# Minibinder variants against a carboxymuconolactone decarboxylase family protein

The target is a bacterial carboxymuconolactone decarboxylase family protein.

Target sequence: MVPLPEPYRRFQEEYAQVWRAYDALGSAAHGAGPLDERSRALVKLGIAIGAQHEGAVHSHVRKALDAGVSKDEIRHAALLAVTTLGFPAMMAALTWVEDMLK

Starting binder sequence: MSPREEFRLALAEVAREMGEEEFERFVEEFAREAGAELSEKERRELRRLARRFHRAVARGSGAEALEEAREAASEIYSLIVDDQYYKH

Predicted starting complex, target first:
């Protein structure tokens, strides 16, 4: 059996109400304002970079590509972090971005 | 060892035991059983990644083949796990 988080599926089953509420909240936030798909994807990518969560950055790079954001634009989003997050954190984000652009 | 690397190693063992088409079906079923809700576009991407991974594993343990397998596994993991975790 390939090891994937059994708790992940179990969470959806055992705490379905919490899961559904989370999903509904995300959908509501996604649709709450006038940002177009491209702009929203870049903002979400920037938030993921700021949070310094590898999985979040991976996921939002894919979403940005799906929204038509170019590879160079995605790289630029990571570079913009340098003055707020510092060089090491920016390099980490750039590394995670590059994981998804090959 | 990170969860992503454990995933890659386990997936490689499965890939070695079956043909490419059978492996694609395995990965799709695995995603469904893990609770991933994939759009049709995402399912097509998952199949493409599965083929890429299987081909890389078949090429063996050279540096280029390993890197390609690692990249494909990372994208598969992201599609199945990260996208659910960070859906929003």
């Amino acid at each position: 059996m390939v090891p994937l988080p059994e708790p992940y599926r179990r969470f959806q089953e055992e705490y379905a109400q919490v899961w559904r509420a989370y999903d509904a909240l995300g959908s509501a936030a996604h649709g709450a304002g006038p940002l177009d798909e491209r702009s929203r994807a870049l903002v979400k990518l920037g938030i993921a970079i700021g949070a310094q969560h590898e999985g979040a950055v991976h996921s939002h790079v894919r979403k940005a590509l799906d929204a038509g954001v170019s590879k160079d634009e995605i790289r630029h989003a990571a570079l913009l972090a340098v003055t707020t997050l510092g060089f090491p954190a920016m390099m980490a984000a750039l590394t995670w971005v590059e994981d998804m652009l090959k | 060892m990170s969860p992503r690397e454990e995933f890659r190693l386990a997936l490689a063992e499965v890939a070695r035991e079956m043909g490419e088409e059978e492996f694609e079906r395995f990965v799709e079923e695995f995603a469904r059983e893990a609770g991933a809700e994939l759009s049709e576009k995402e399912r097509r991407e998952l199949r493409r990644l599965a083929r890429r991974f299987h081909r890389a594993v078949a090429r063996g343990s050279g540096a280029e083949a390993l890197e390609e397998a690692r990249e494909a596994a990372s994208e598969i993991y992201s599609l199945i796990v990260d996208d659910q975790y960070y859906k929003h």

All structures and binding outcomes here are computational predictions, not measurements.

## Helix 4 and the surface around target His58

The first variant makes two substitutions in binder helix 4, E71R and S78T. The starting design cannot be placed reliably on the target, so Glu71 and Ser78 have no assignable contacts. The pair is predicted to improve binding and becomes the running best. Arg71 lies against target Lys102, and Thr78 against target His58, Ser59 and Met100. Threonine's extra methyl may help fill that surface, but either change could be responsible.

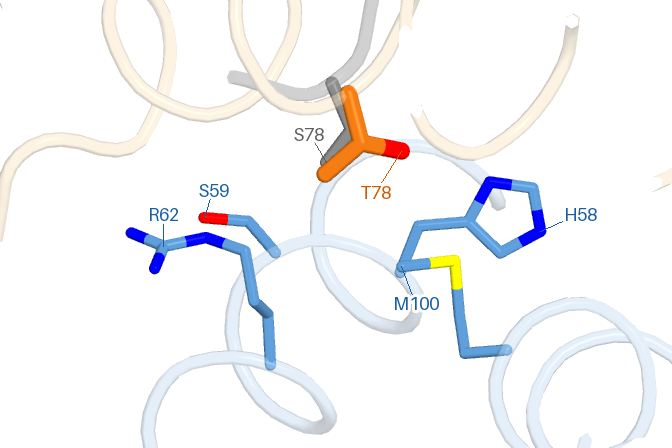
S78T beside target His58, Ser59, Arg62 and Met100, with the old side chain gray, the new one orange and target residues blue. The close-ups each come from a single predicted structure, whose polar contacts are dashed; the description keeps to bonds found in a majority of the models.

Next, S74I replaces a helix 4 serine that only grazes target His58, Asp99 and Met100. Predicted binding is greatly improved, and the substitution is carried forward. Ile74 packs against His58 and Asp99, while the binder's Arg4 leaves His58 and its His88 shifts to target Ser27. A larger, hydrophobic side chain probably fills space that serine leaves open.

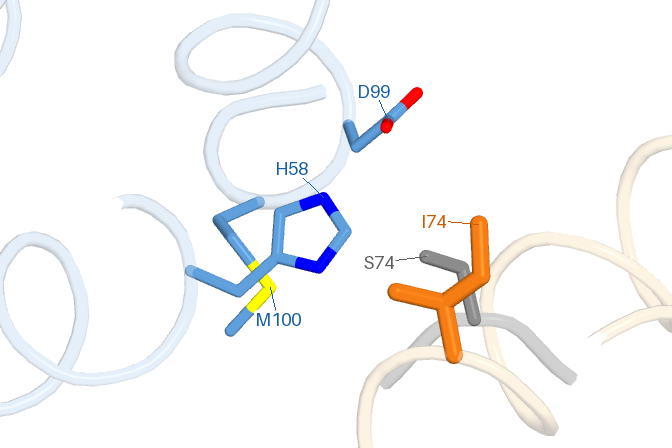
S74I with target His58, Asp99 and Met100.

## Target Ser59, Arg62 and the N-terminal loop

F7Y and D83P come together. In binder helix 1, Phe7 rests on target Leu4; in helix 4, Asp83 hydrogen-bonds to target Ser59 and forms a salt bridge with target Arg62. The combination is predicted to be strongly deleterious and is dropped. Tyr7 moves to target Pro5, Pro83 makes no lasting contact, and salt bridges to target Glu54 and Asp66 also disappear. Proline lacks aspartate's polar groups and may distort the helix, though the tyrosine could share the blame.

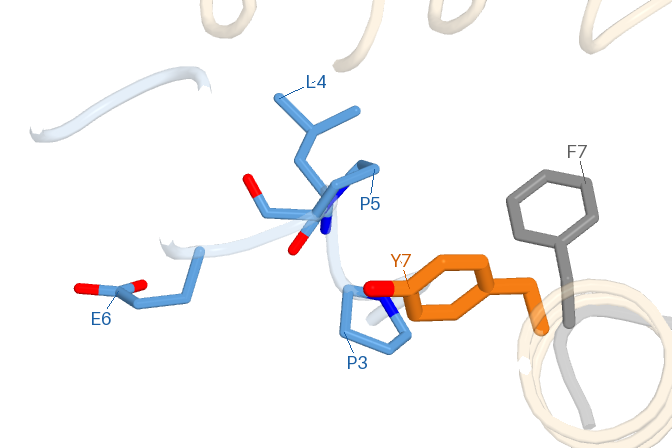
F7Y with target Pro3, Leu4, Pro5 and Glu6.

D83Y alone changes the same partner of Ser59 and Arg62. Predicted binding is reduced, so aspartate stays. Tyr83 lies across target Ser59, Arg62 and Lys63, and binder Glu42 loses its own salt bridge to Arg62. Packing seems a poor exchange for a negative charge beside this basic patch.

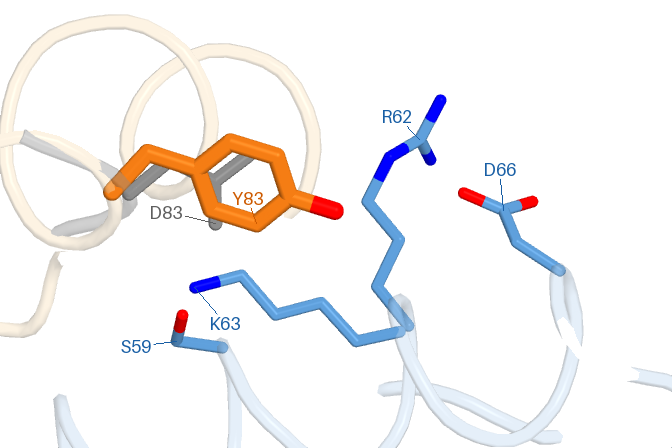
D83Y with target Ser59, Arg62, Lys63 and Asp66.

Another variant combines D83N at that site with E45T, at a helix 3 glutamate with no persistent target contact. It is predicted to impair binding and is set aside. Thr45 also stays clear of the target. Asn83 keeps the hydrogen bond to Ser59, but neither it nor binder Glu42 forms a salt bridge with Arg62, although binder Glu75 now does. The missing charge at position 83 is a plausible cause, but an effect of E45T cannot be excluded.

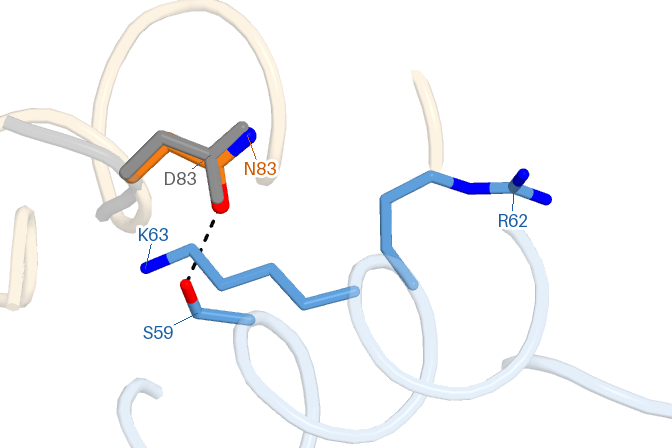
D83N with target Ser59, Arg62 and Lys63.

F30L and Y86W alter two aromatic residues. Phe30, in binder helix 2, touches target Leu4. Tyr86, in helix 4, covers target Gly55, Ala56 and Ser59, with a backbone hydrogen bond to Lys63. The pair is predicted to be beneficial and joins the running best. Leu30 reaches target Val2 as well as Leu4, and binder Ala34 now meets Leu4 too. Trp86 extends to target His53 while keeping Gly55, Ala56 and the backbone bond. A closer fit at either site could explain the gain.

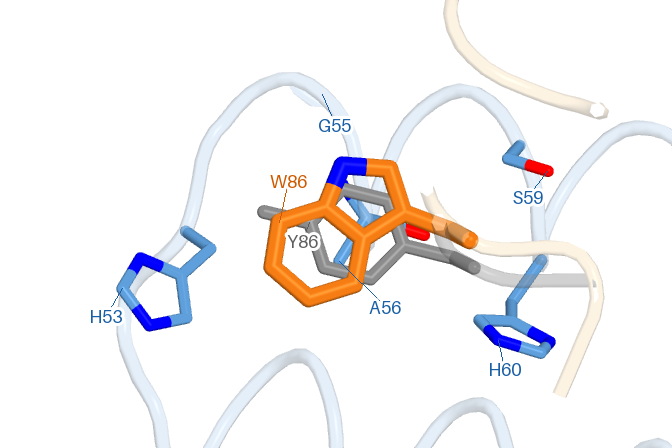
Y86W with target His53, Gly55, Ala56, Ser59 and His60.

A10L and A34I enlarge alanines in binder helices 1 and 2 that sit against target Val2 and Leu4, respectively. This is predicted to diminish binding, and both alanines remain. Leu10 only brushes Val2, and Ile34 hardly reaches target Tyr8 and Arg9. Binder Phe7 and Leu30 lose Val2, and binder Val81 loses target Pro5, suggesting that the added bulk displaces the target's N-terminal loop.

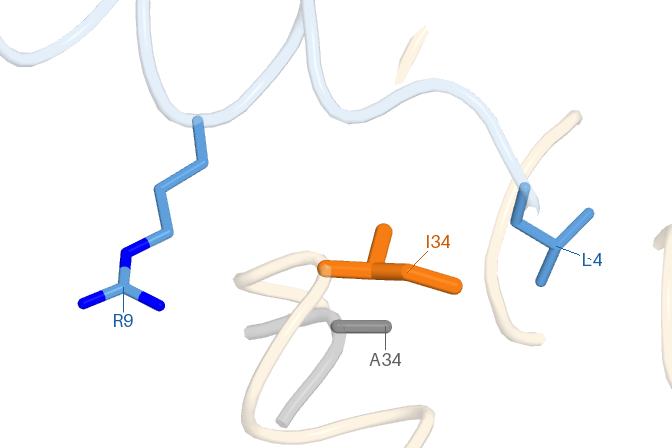
A34I with target Leu4 and Arg9.

## The two ends of the binder

K87Q, in the binder's C-terminal tail, replaces a lysine that forms a salt bridge with target Asp23. Predicted binding is unchanged, and the running best stands. Gln87 leans on target Trp19, while binder His88 loses a hydrogen bond to the Asp23 backbone. The new packing may offset these losses, or the polar contacts may contribute little.

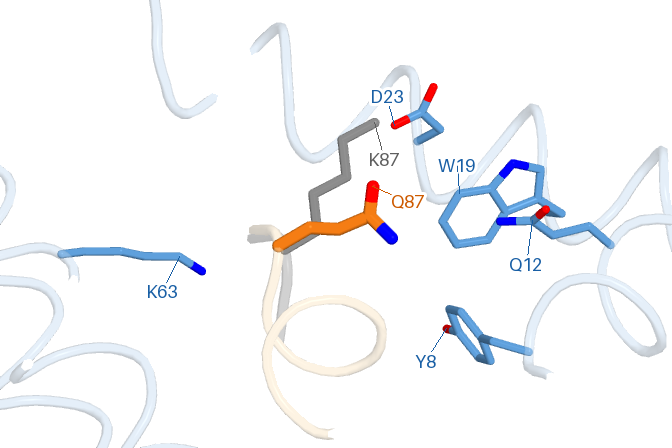
K87Q with target Tyr8, Gln12, Trp19, Asp23 and Lys63.

In helix 1, E6V changes a glutamate that skims target Pro3. It is predicted to be neutral and is not kept. Valine makes the same marginal contact, so its hydrophobic surface probably has little to bury against.

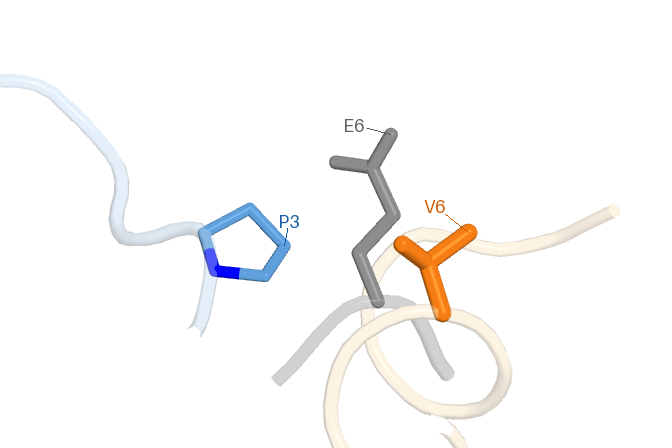
E6V with target Pro3.

## The target's C-terminal and N-terminal segments

I74N puts an amide where the binder's isoleucine packs against target His58 and Asp99. Predicted binding is reduced, and Ile74 is retained. Asn74 makes only glancing contact with target Asp99 and Met100, and binder Glu75 comes off Met100, although binder Arg4 returns to His58. Together with the serine result, this suggests that the site prefers nonpolar bulk to a small polar group.

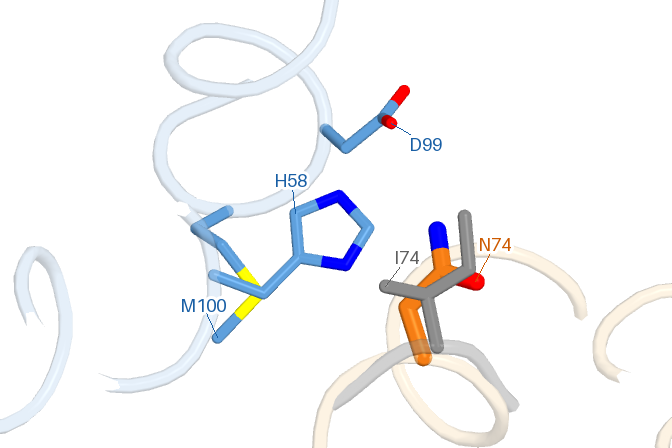
I74N with target His58, Asp99 and Met100.

A34W and V81W place tryptophans in helices 2 and 4, where Ala34 touches target Leu4 and Val81 touches target Pro5. Predicted binding is unchanged, so neither is adopted. Trp34 covers Leu4 and Pro5 and makes a backbone hydrogen bond to target Arg9; Trp81 covers Pro5 and target Tyr8. Large side chains can apparently fit here, and the contacts do not explain why the extra packing brings no gain.

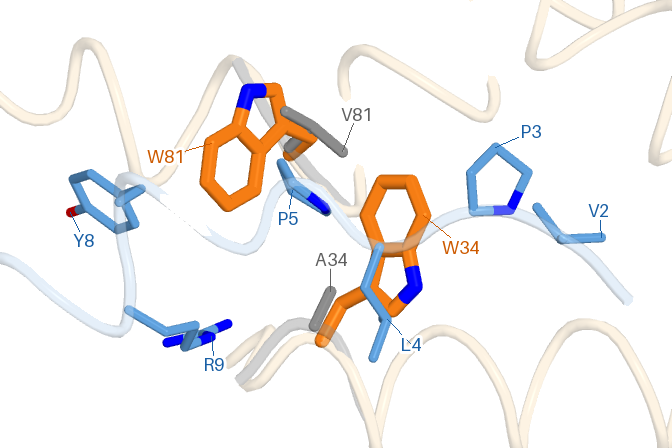
A34W and V81W with target Leu4, Pro5, Tyr8 and Arg9.

E75Q removes the charge from a helix 4 glutamate resting on target Met100. It is predicted to boost binding and enters the running best. Gln75 keeps that packing and hydrogen-bonds to the backbone of target Asp99, while binder Arg52 gains a hydrogen bond to the backbone of target Lys102. Unlike a carboxylate, an amide can donate to a backbone carbonyl, and it may also ease repulsion near the acidic Asp99.

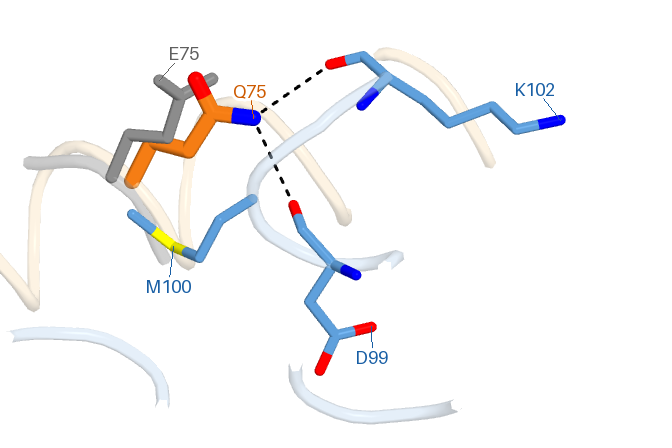
E75Q with target Asp99, Met100 and Lys102.

L30F and Q75E restore two earlier residues, replacing the leucine on target Val2 and Leu4 and the glutamine on target Asp99 and Met100. The variant is predicted to be deleterious and is discarded. Phe30 still touches Val2 and Leu4, and Glu75 still touches Met100, but the hydrogen bonds to the Asp99 and Lys102 backbones vanish, along with some helix 1 packing. Losing Gln75 could be explanation enough, so the value of Leu30 remains uncertain.

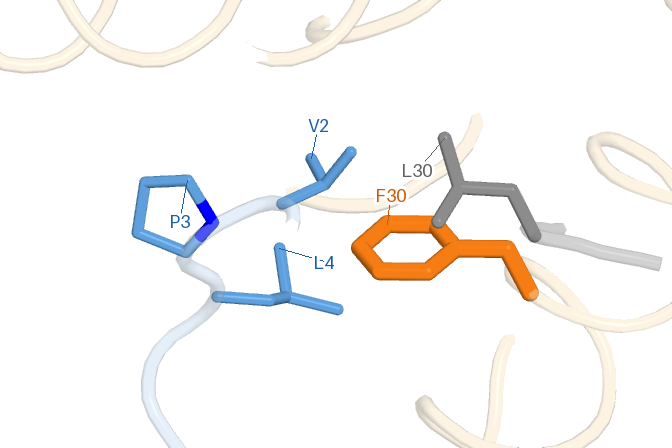
L30F with target Val2, Pro3 and Leu4.

R70K shortens a basic helix 4 residue that forms a salt bridge with target Asp99. The substitution is predicted to be neutral, and Arg70 stays. Lys70 holds no stable target contact, which suggests that this salt bridge is dispensable.

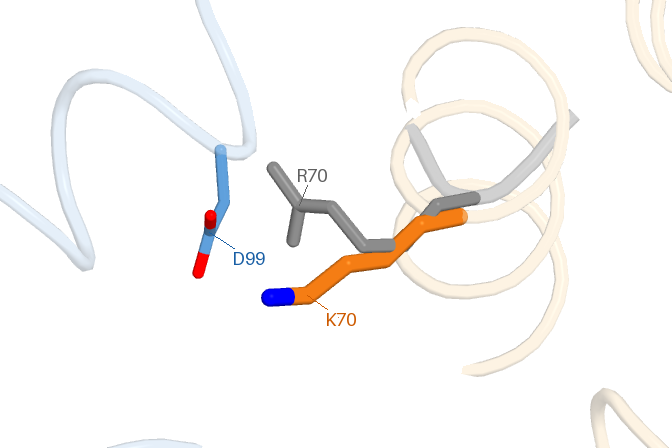
R70K with target Asp99.

E6M and V14Y change helix 1 residues that lightly touch target Pro3 and Val2, respectively. Predicted binding is unchanged, as is the running best. Met6 remains at the fringe of Pro3. Tyr14 packs against target Met1 and Val2 and hydrogen-bonds to the Met1 backbone, but binder Leu30 loses target Leu4, so gains and losses may cancel.

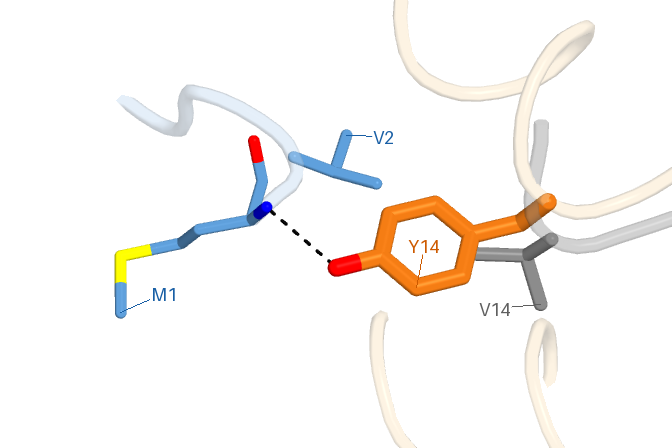
V14Y with target Met1 and Val2.

## The surface around target Gly55

E6A trims the glutamate near target Pro3, while W86Y replaces the tryptophan that now spans target His53, Gly55, Ala56 and Ser59. The pair is predicted to be neutral and is not carried forward. Ala6 scarcely meets Pro3, and Tyr86 gives up only His53, keeping the backbone bond to target Lys63. Either aromatic ring seems adequate.

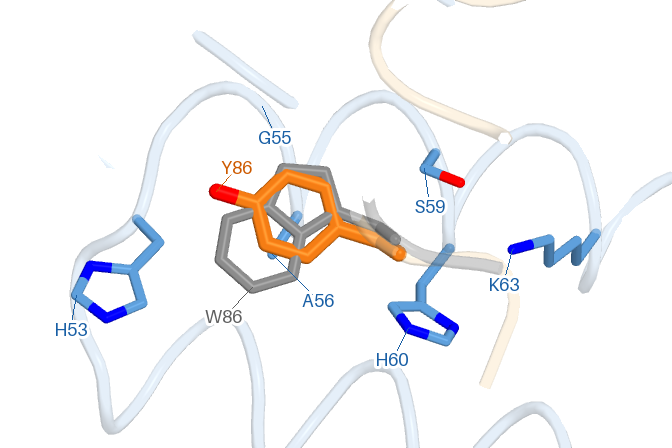
W86Y with target His53, Gly55, Ala56, Ser59 and Lys63.

R52A and D82E change the helix 3 arginine bonded to the backbone of target Lys102 and the helix 4 aspartate lying on target Gly55. Predicted binding is unchanged, and neither is kept. Ala52 has no consistent target contact, while Glu82 still covers Gly55. The Arg52 hydrogen bond therefore appears to matter little.

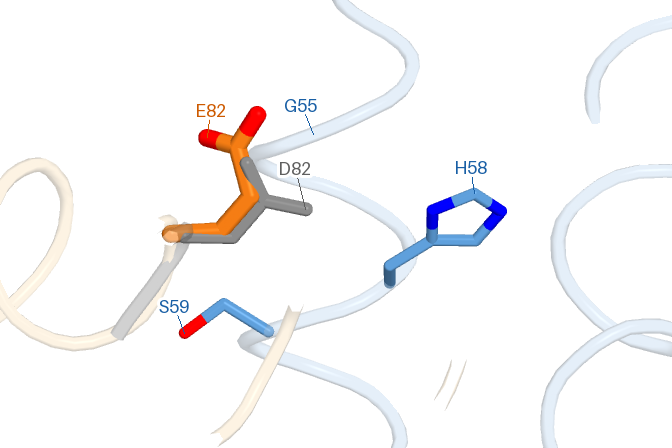
D82E with target Gly55, His58 and Ser59.

## The whole interface

The best design overall carries F30L, E71R, S74I, E75Q, S78T and Y86W. Its interface is modelled with confidence, and its predicted binding is greatly improved over the start.

Final binder sequence: MSPREEFRLALAEVAREMGEEEFERFVEELAREAGAELSEKERRELRRLARRFHRAVARGSGAEALEEARRAAIQIYTLIVDDQYWKH

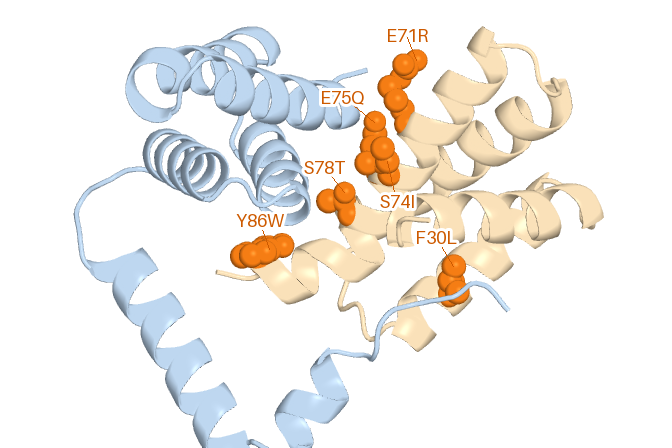
The final complex, with the target pale blue, the binder pale orange and the side chains that differ from the start as orange spheres.

The predictions favor an interface carried by binder helix 4. The clearest preferences, each tested alone, are a hydrophobic isoleucine at position 74 against target His58 and Asp99, a neutral hydrogen-bond donor at 75 for the Asp99 backbone, and aspartate at 83 for target Ser59 and Arg62. Binder Arg71 and Thr78 are supported as a pair, and either tyrosine or tryptophan suits position 86. Binder Phe7, Ala10, Leu30 and Ala34 give the target's N-terminal loop a nonpolar surface to rest on.

The predictions argue against small polar residues at binder position 74, a negative charge at 75, losing the carboxylate at 83, and combining Leu10 with Ile34. The substitutions tried at 6, 14, 52, 70, 81, 82 and 87 leave predicted binding about where it was, even when they add or remove a contact.